Interviewer: The target is a YchJ-like middle NTF2-like domain-containing protein from Alphaproteobacteria.

Target sequence: MSASCPCQSGKDFAACCQPFLESRALPETAEQLMRSRYSAYATKQLEYLKDTLWPRYQKSFSAVDTAAYLEQTQWVGLEILSTEKGLASDAIGSVLFCAKYIAQGKFGEQRELSLFKKRKGRWYYVEPLQEGSRL

Starting binder: MSEEERDRERAERLREFLERNRGVPRREISEEVRELIERIARESTSKRLFVLLLPVLREQGRPALIEDLLLVFGKYRKERERRQ

Here is the predicted structure of the unmutated complex.
Amino acid sequence: MSASCPCQSGKDFAACCQPFLESRALPETAEQLMRSRYSAYATKQLEYLKDTLWPRYQKSFSAVDTAAYLEQTQWVGLEILSTEKGLASDAIGSVLFCAKYIAQGKFGEQRELSLFKKRKGRWYYVEPLQEGSRL
Amino acid sequence: MSEEERDRERAERLREFLERNRGVPRREISEEVRELIERIARESTSKRLFVLLLPVLREQGRPALIEDLLLVFGKYRKERERRQ
């Protein structure tokens, strides 16, 4: 029995985010990276979250704080609302998403426009953008 | 004053700032929020403080600022380790 991917793409985990989390493949698009990072949050893959941050920011990654954030948050859904660029041939992209969570017994949603950049063939998460920003 | 009480006051400073700026787009206040989080992190990067700040950002409708919090706390935590 195969499990559905946490990112709610409609695919099995093994056919969606799992190869990325296990370093058997690289995301080809900004959306694939975003979905894999969501799955990493949902499955508490700290090293994957660090390794997919824009390289300059990896040095500031805090495993302690990130673990606390993950411990306080149960991720229960994801919806991709739009993308701009971020295709396999692009070097920059953005993804607008709504992630659903439970924290302290309460349901919540995190809506974010996220910036992604490709460097040396790999996509990285850079930072949140103000919603409405254009690439 | 206990360190726990000091952390609660730190979280209240962020809460009051965000309440004063309810409805302001993130782009227009992001530098001020980062500066405030930096001042807070210079005083403390305790795990308790980080955990107290999470609901403040969520309650004020700004969970996207959690990424800024993570980066700032990570920066100042590593600076403390380097100085020791």

Designer: All structures and binding changes here are computed predictions, not measurements.

Interviewer: Does A64K make the binder less effective at binding the target?

Designer: Yes, far less, by prediction. A64, on binder helix 4, only grazes target Q110, R111 and E112. With lysine, no reliable complex emerges. A positive charge near R111 may be unwelcome, but there are no contacts to confirm that.

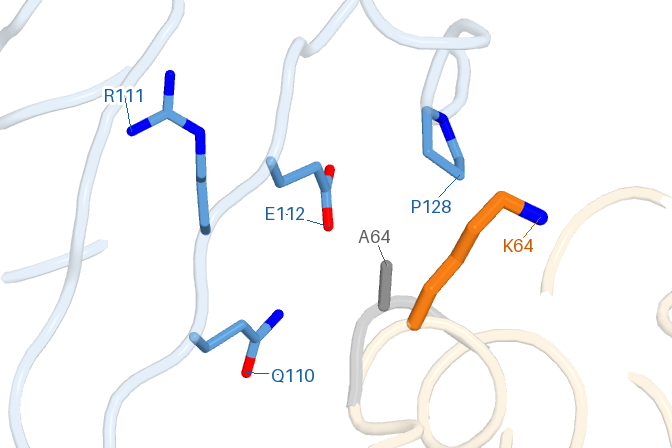
A64K near target Q110, R111, E112 and P128, with the old side chain gray, the new one orange and target residues blue. Dashes in these pictures mark polar contacts in a single prediction; a bond that most other predictions lack is treated as absent in the text.

Interviewer: Would it bind better or worse after A64Q?

Designer: Better, the model predicts. Glutamine only brushes target Q110, so the contacts don't explain the gain, though a neutral polar group may suit these mixed charges. This becomes the parent, the design that later replacements build on and are compared with.

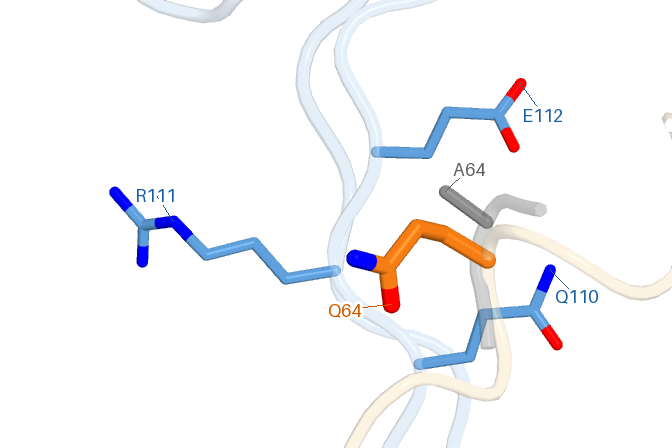
A64Q beside target Q110, R111 and E112.

Interviewer: What would you expect from K47S+E67Q?

Designer: Expect stronger binding, probably. On helix 3, binder position 47 stays marginal, skimming target V64 but no longer A68. On helix 4, position 67 trades a hydrogen bond to target Y41 for packing against Y125. This round can't divide the credit, and both replacements enter the parent.

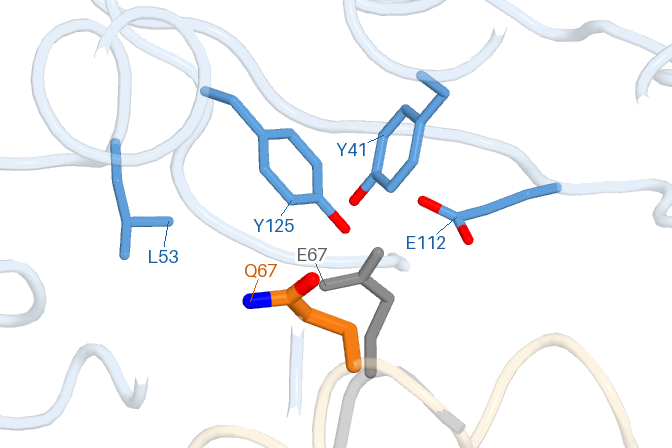
E67Q among target Y41, L53, E112 and Y125.

Interviewer: Your verdict on R26Y: a help, a hindrance, or neither?

Designer: A large predicted hindrance. R26, on helix 2, lightly touches target R111 and E131, while tyrosine finds no lasting partner. Some contacts form elsewhere, but binder F50, Q67 and L70 lose target A68, Y125 and Y69 respectively, suggesting that the whole binder shifts.

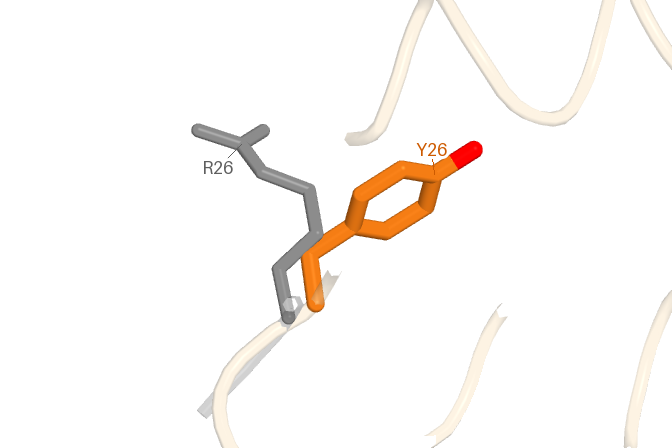
R26Y with the old binder laid onto the new pose, and no target residue near enough to draw.

Interviewer: Does L54Y make the binder less effective?

Designer: Yes, much less, in the model. L54, on helix 3, rests against target Y69. Tyrosine keeps that contact and hydrogen-bonds to target Q72, yet binder F50 loses target A68 and binder L70 loses Y69. The larger ring may disturb neighbouring packing more than new hydrogen bonds can repay.

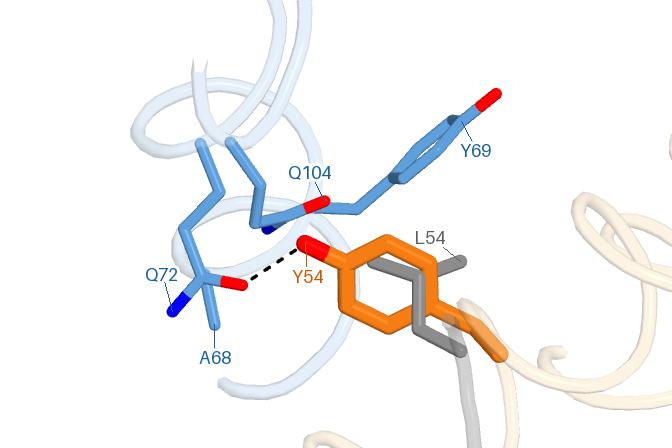
L54Y with target A68, Y69, Q72 and Q104.

Interviewer: Would binding be better or worse after R27T?

Designer: Neither, it is predicted to be similar. Both side chains lie against target Q130 from helix 2, so arginine's length and charge seem dispensable. The parent keeps R27.

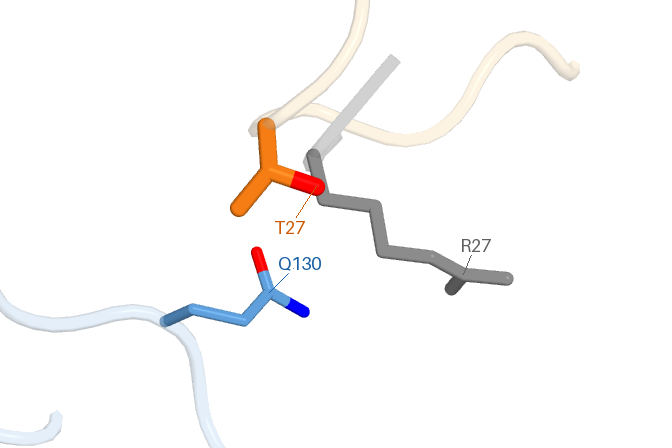
R27T beside target Q130.

Interviewer: What would you expect from the reversal S47K?

Designer: Expect roughly unchanged binding. A faint contact moves from target V64 to A68, and binder R26 gains a backbone hydrogen bond to target Q130. Since position 47 makes little difference, E67Q probably supplies the earlier gain. S47 stays.

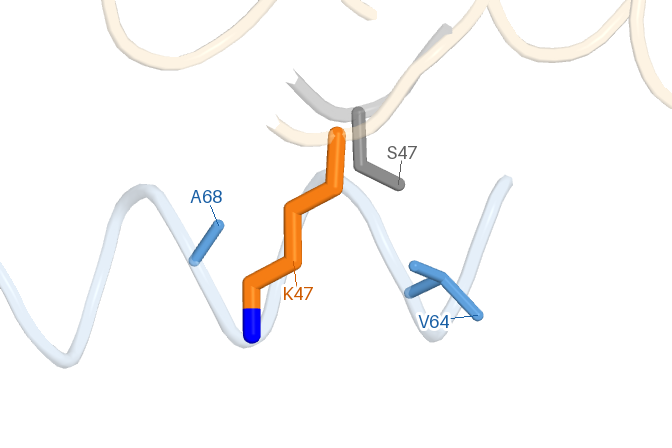
S47K near target V64 and A68.

Interviewer: Is F73K a help, a hindrance, or neither?

Designer: A major hindrance, as computed. F73, on helix 4, leans on target D65, and lysine keeps that contact while adding a salt bridge. The contacts alone don't explain the drop. Perhaps the ring supports local packing, while another positive charge offers little where binder R77 already pairs with D65.

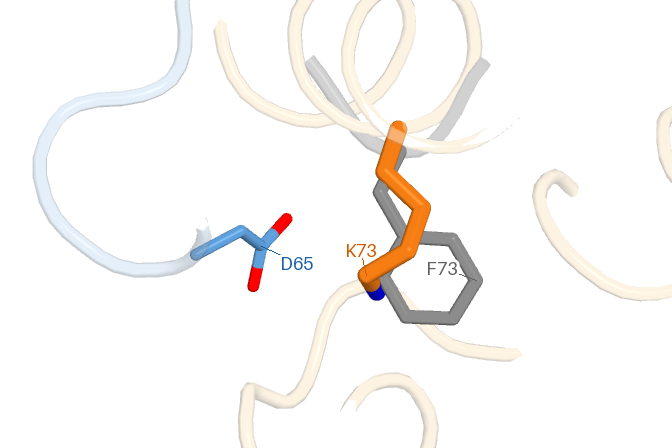
F73K beside target D65.

Interviewer: Does L54Y+Q67V render the binder less effective?

Designer: Yes, far less, by prediction. The parent's L54 and Q67 meet target Y69 and Y125, but the variant can't be placed reliably. L54Y is very damaging alone, so valine's own effect is unknown.

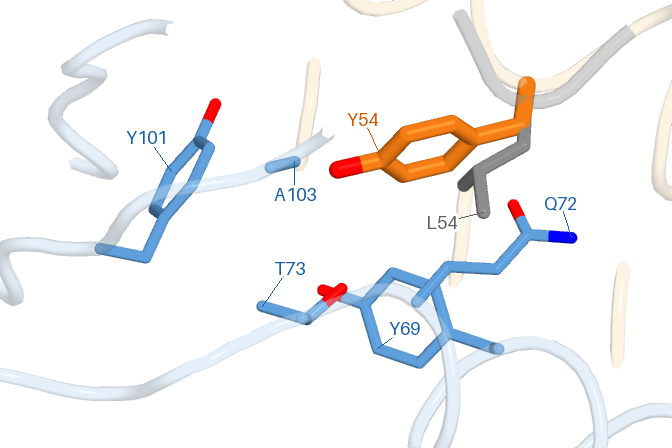
L54Y, from L54Y+Q67V, with target Y69, Q72, T73, Y101 and A103.

Interviewer: Better or worse after R77T?

Designer: Much worse, the model suggests. R77 reaches from helix 4 to form a salt bridge with target D65. Short, neutral threonine hardly reaches it, and binder L71 also loses target S60. That charge pair appears to be an anchor.

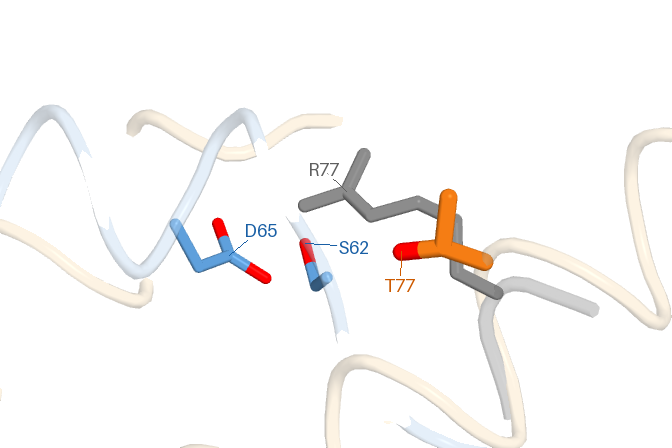
R77T near target S62 and D65.

Interviewer: What would you expect with L71H?

Designer: Expect weaker binding, likely. L71, on helix 4, nestles against target Y57 and S60. Histidine keeps Y57 and hydrogen-bonds to S60, while binder Q67 gains a hydrogen bond to target Y41. Leucine's nonpolar fit seems worth more than these polar additions.

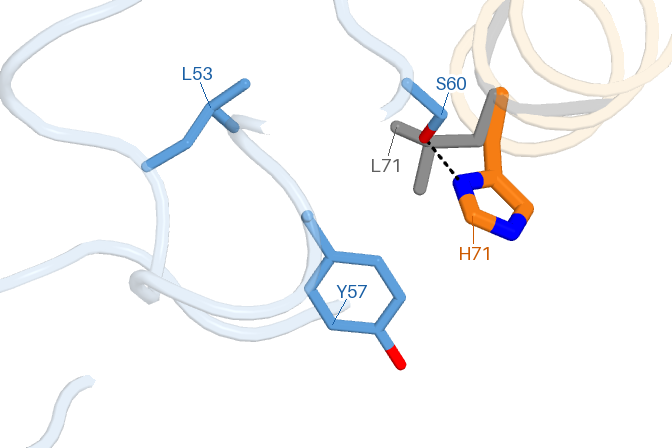
L71H with target L53, Y57 and S60.

Interviewer: What is your verdict on R27N+E59W?

Designer: Neither help nor hindrance, going by the prediction. N27 stays against target Q130 and adds a hydrogen bond. E59, on helix 3, has no stable partner, whereas tryptophan covers target Y101, A103, K106 and G108 and hydrogen-bonds to Q104. The extra contact brings no clear gain, for reasons that aren't evident, and neither replacement is kept.

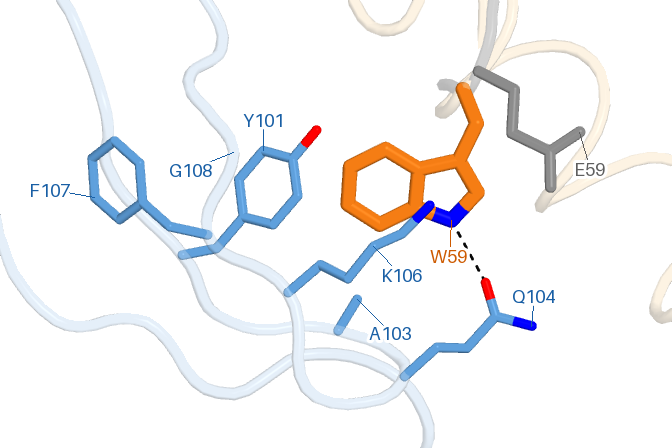
E59W with target Y101, A103, Q104, K106, F107 and G108.

Interviewer: Does K78E make the binder less effective?

Designer: Yes, predicted binding weakens. K78, on helix 4, lies along target K59. Glutamate instead hydrogen-bonds to target S60, which loses its packing with binder L71. Disturbing that leucine contact may be the cost.

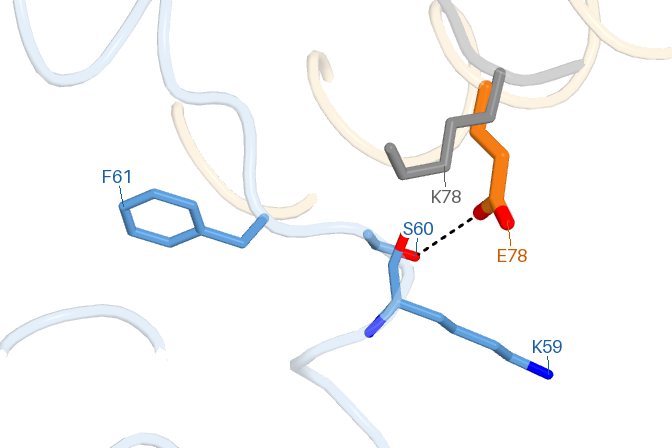
K78E near target K59, S60 and F61.

Interviewer: Would it bind better or worse after F50Y+I66F?

Designer: Far worse in the model, with no dependable bound arrangement. In the parent, F50 on helix 3 sits against target D65, A68 and Y69, and I66 on helix 4 also meets Y69. Added bulk may crowd this patch, though neither replacement can be singled out.

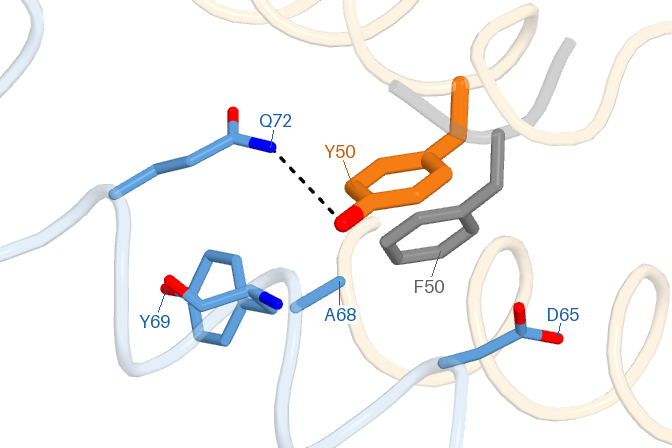
F50Y with target D65, A68, Y69 and Q72.

Interviewer: What would you expect from F50R+P63I?

Designer: Expect much weaker binding, and again the placement is uncertain. Arginine puts a charge where F50's ring meets target A68 and Y69. Isoleucine replaces a rigid proline that touches target Q110 from early in helix 4. Either or both could be responsible.

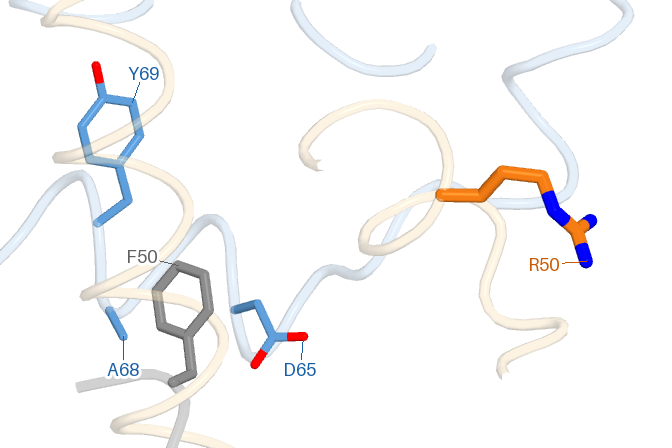
F50R, with the variant laid onto the earlier design's pose, near target D65, A68 and Y69.

Interviewer: Is P55N a help, a hindrance, or neither?

Designer: A predicted help, and it joins the parent. Both residues merely skim target Q104, so the contacts offer no explanation. Proline interrupts helical hydrogen bonding, and removing it may let binder helix 3 settle.

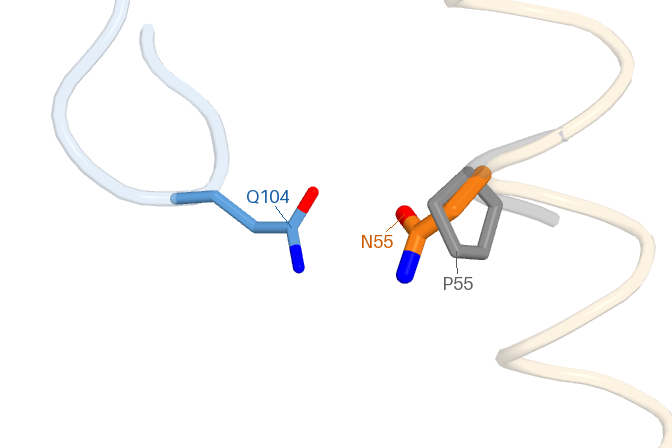
P55N near target Q104.

Interviewer: Does R58F+L71H render the binder less effective?

Designer: Yes, less effective, as modelled. On helix 3, F58 keeps arginine's contacts with target Y101 and A103 and adds Y69 and Q104, but gives up the hydrogen bond to T73. H71 again bonds to target S60, and binder F50 and Q67 lose target Y69 and Y125. L71H hurts alone, so phenylalanine's share is unclear.

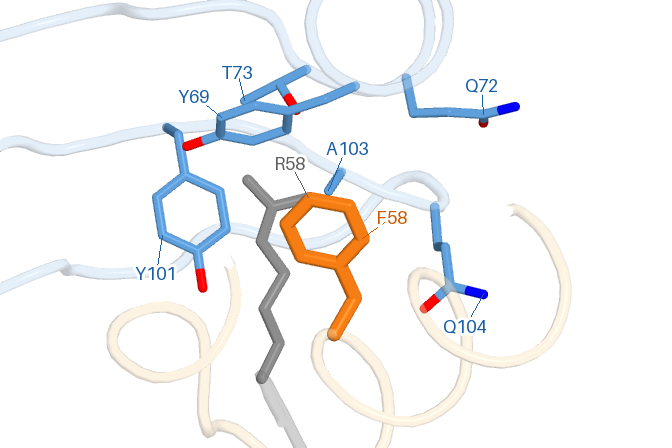
R58F among target Y69, Q72, T73, Y101, A103 and Q104.

Interviewer: Better or worse after S30R+K78L?

Designer: Better, by prediction. S30, on helix 2, has no regular partner, while arginine forms a salt bridge with target E127. L78 gives up lysine's packing and backbone hydrogen bond with target K59 to rest on S60. Binder R26 and R77 also gain packing against target P128 and D65. Either replacement may contribute, and both enter the parent.

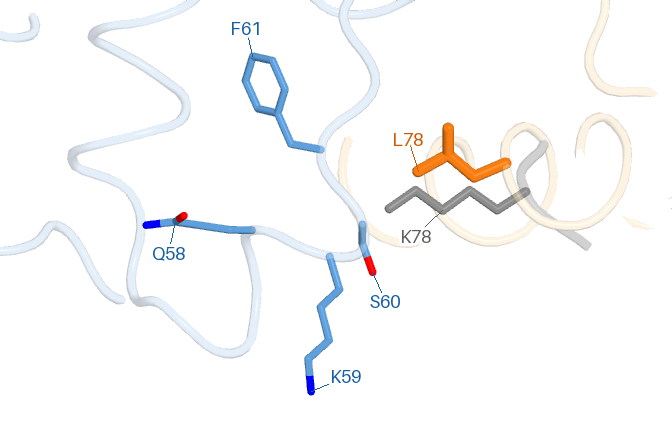
K78L beside target Q58, K59, S60 and F61.

Interviewer: What would you expect from R58L?

Designer: Expect weaker binding, likely. Leucine still touches target T73 and Y101 and adds A103, but can't make arginine's hydrogen bond to T73. Despite some gains nearby, binder R26 and R27 also lose hydrogen bonds to target L129 and Q130. Arginine's polar tip may help orient the binder, and R58 stays.

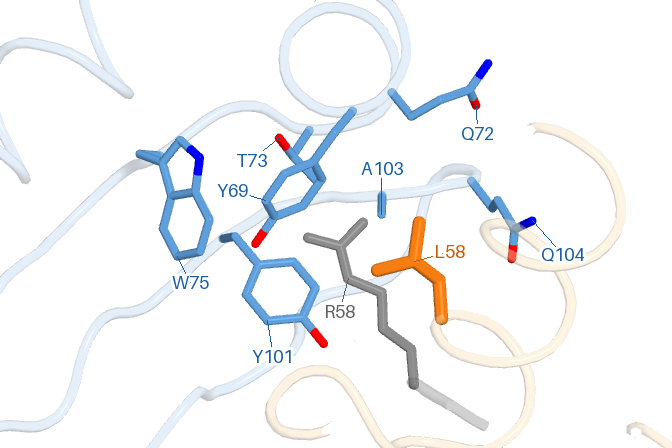
R58L among target residues including Y69, T73, Y101 and A103.

Interviewer: Which design ranks highest overall?

Designer: The one carrying S30R+K47S+P55N+A64Q+E67Q+K78L. It is predicted to bind far better than the start, with a confidently modelled interface.

Its sequence: MSEEERDRERAERLREFLERNRGVPRREIREEVRELIERIARESTSSRLFVLLLNVLREQGRPQLIQDLLLVFGKYRLERERRQ

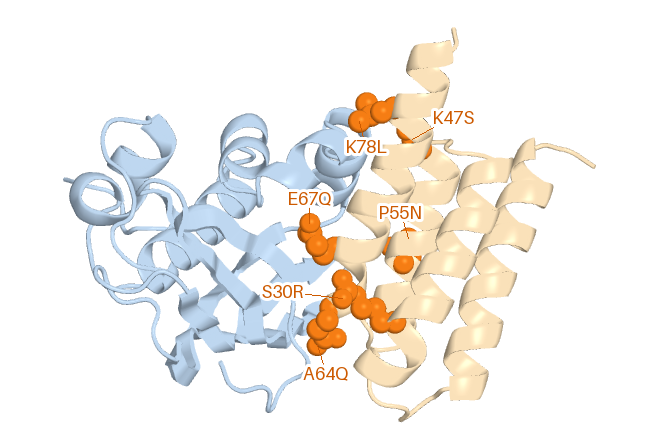
The final complex, with the target pale blue, the binder pale orange and side chains that differ from the start as orange spheres.

Interviewer: So what does this target want from a binder?

Designer: The predictions favor a nonpolar cluster of binder F50, L54, I66 and L70 around target Y69, with phenylalanine kept at binder position 73. They also favor leucine at 71 against target Y57 and S60, and accept leucine at 78 beside it.

Around that packing, they favor binder R77 paired with target D65 and binder R58 hydrogen-bonded to target T73. Neutral glutamine suits binder positions 64 and 67. In the final complex, Q64 bonds to the backbone of target R111, and Q67 lies against target Y125 and P128. On helix 2, R26 holds target P128 to Q130, and R30 pairs with target E127, though its benefit is seen only together with K78L. Binder positions 27 and 47 look tolerant.

The predictions argue against extra bulk around target Y69 and, on the binder, against lysine at 64 or 73, tyrosine at 26, histidine at 71 and glutamate at 78. An added hydrogen bond or salt bridge often fails to pay when it displaces a well-fitted nonpolar side chain.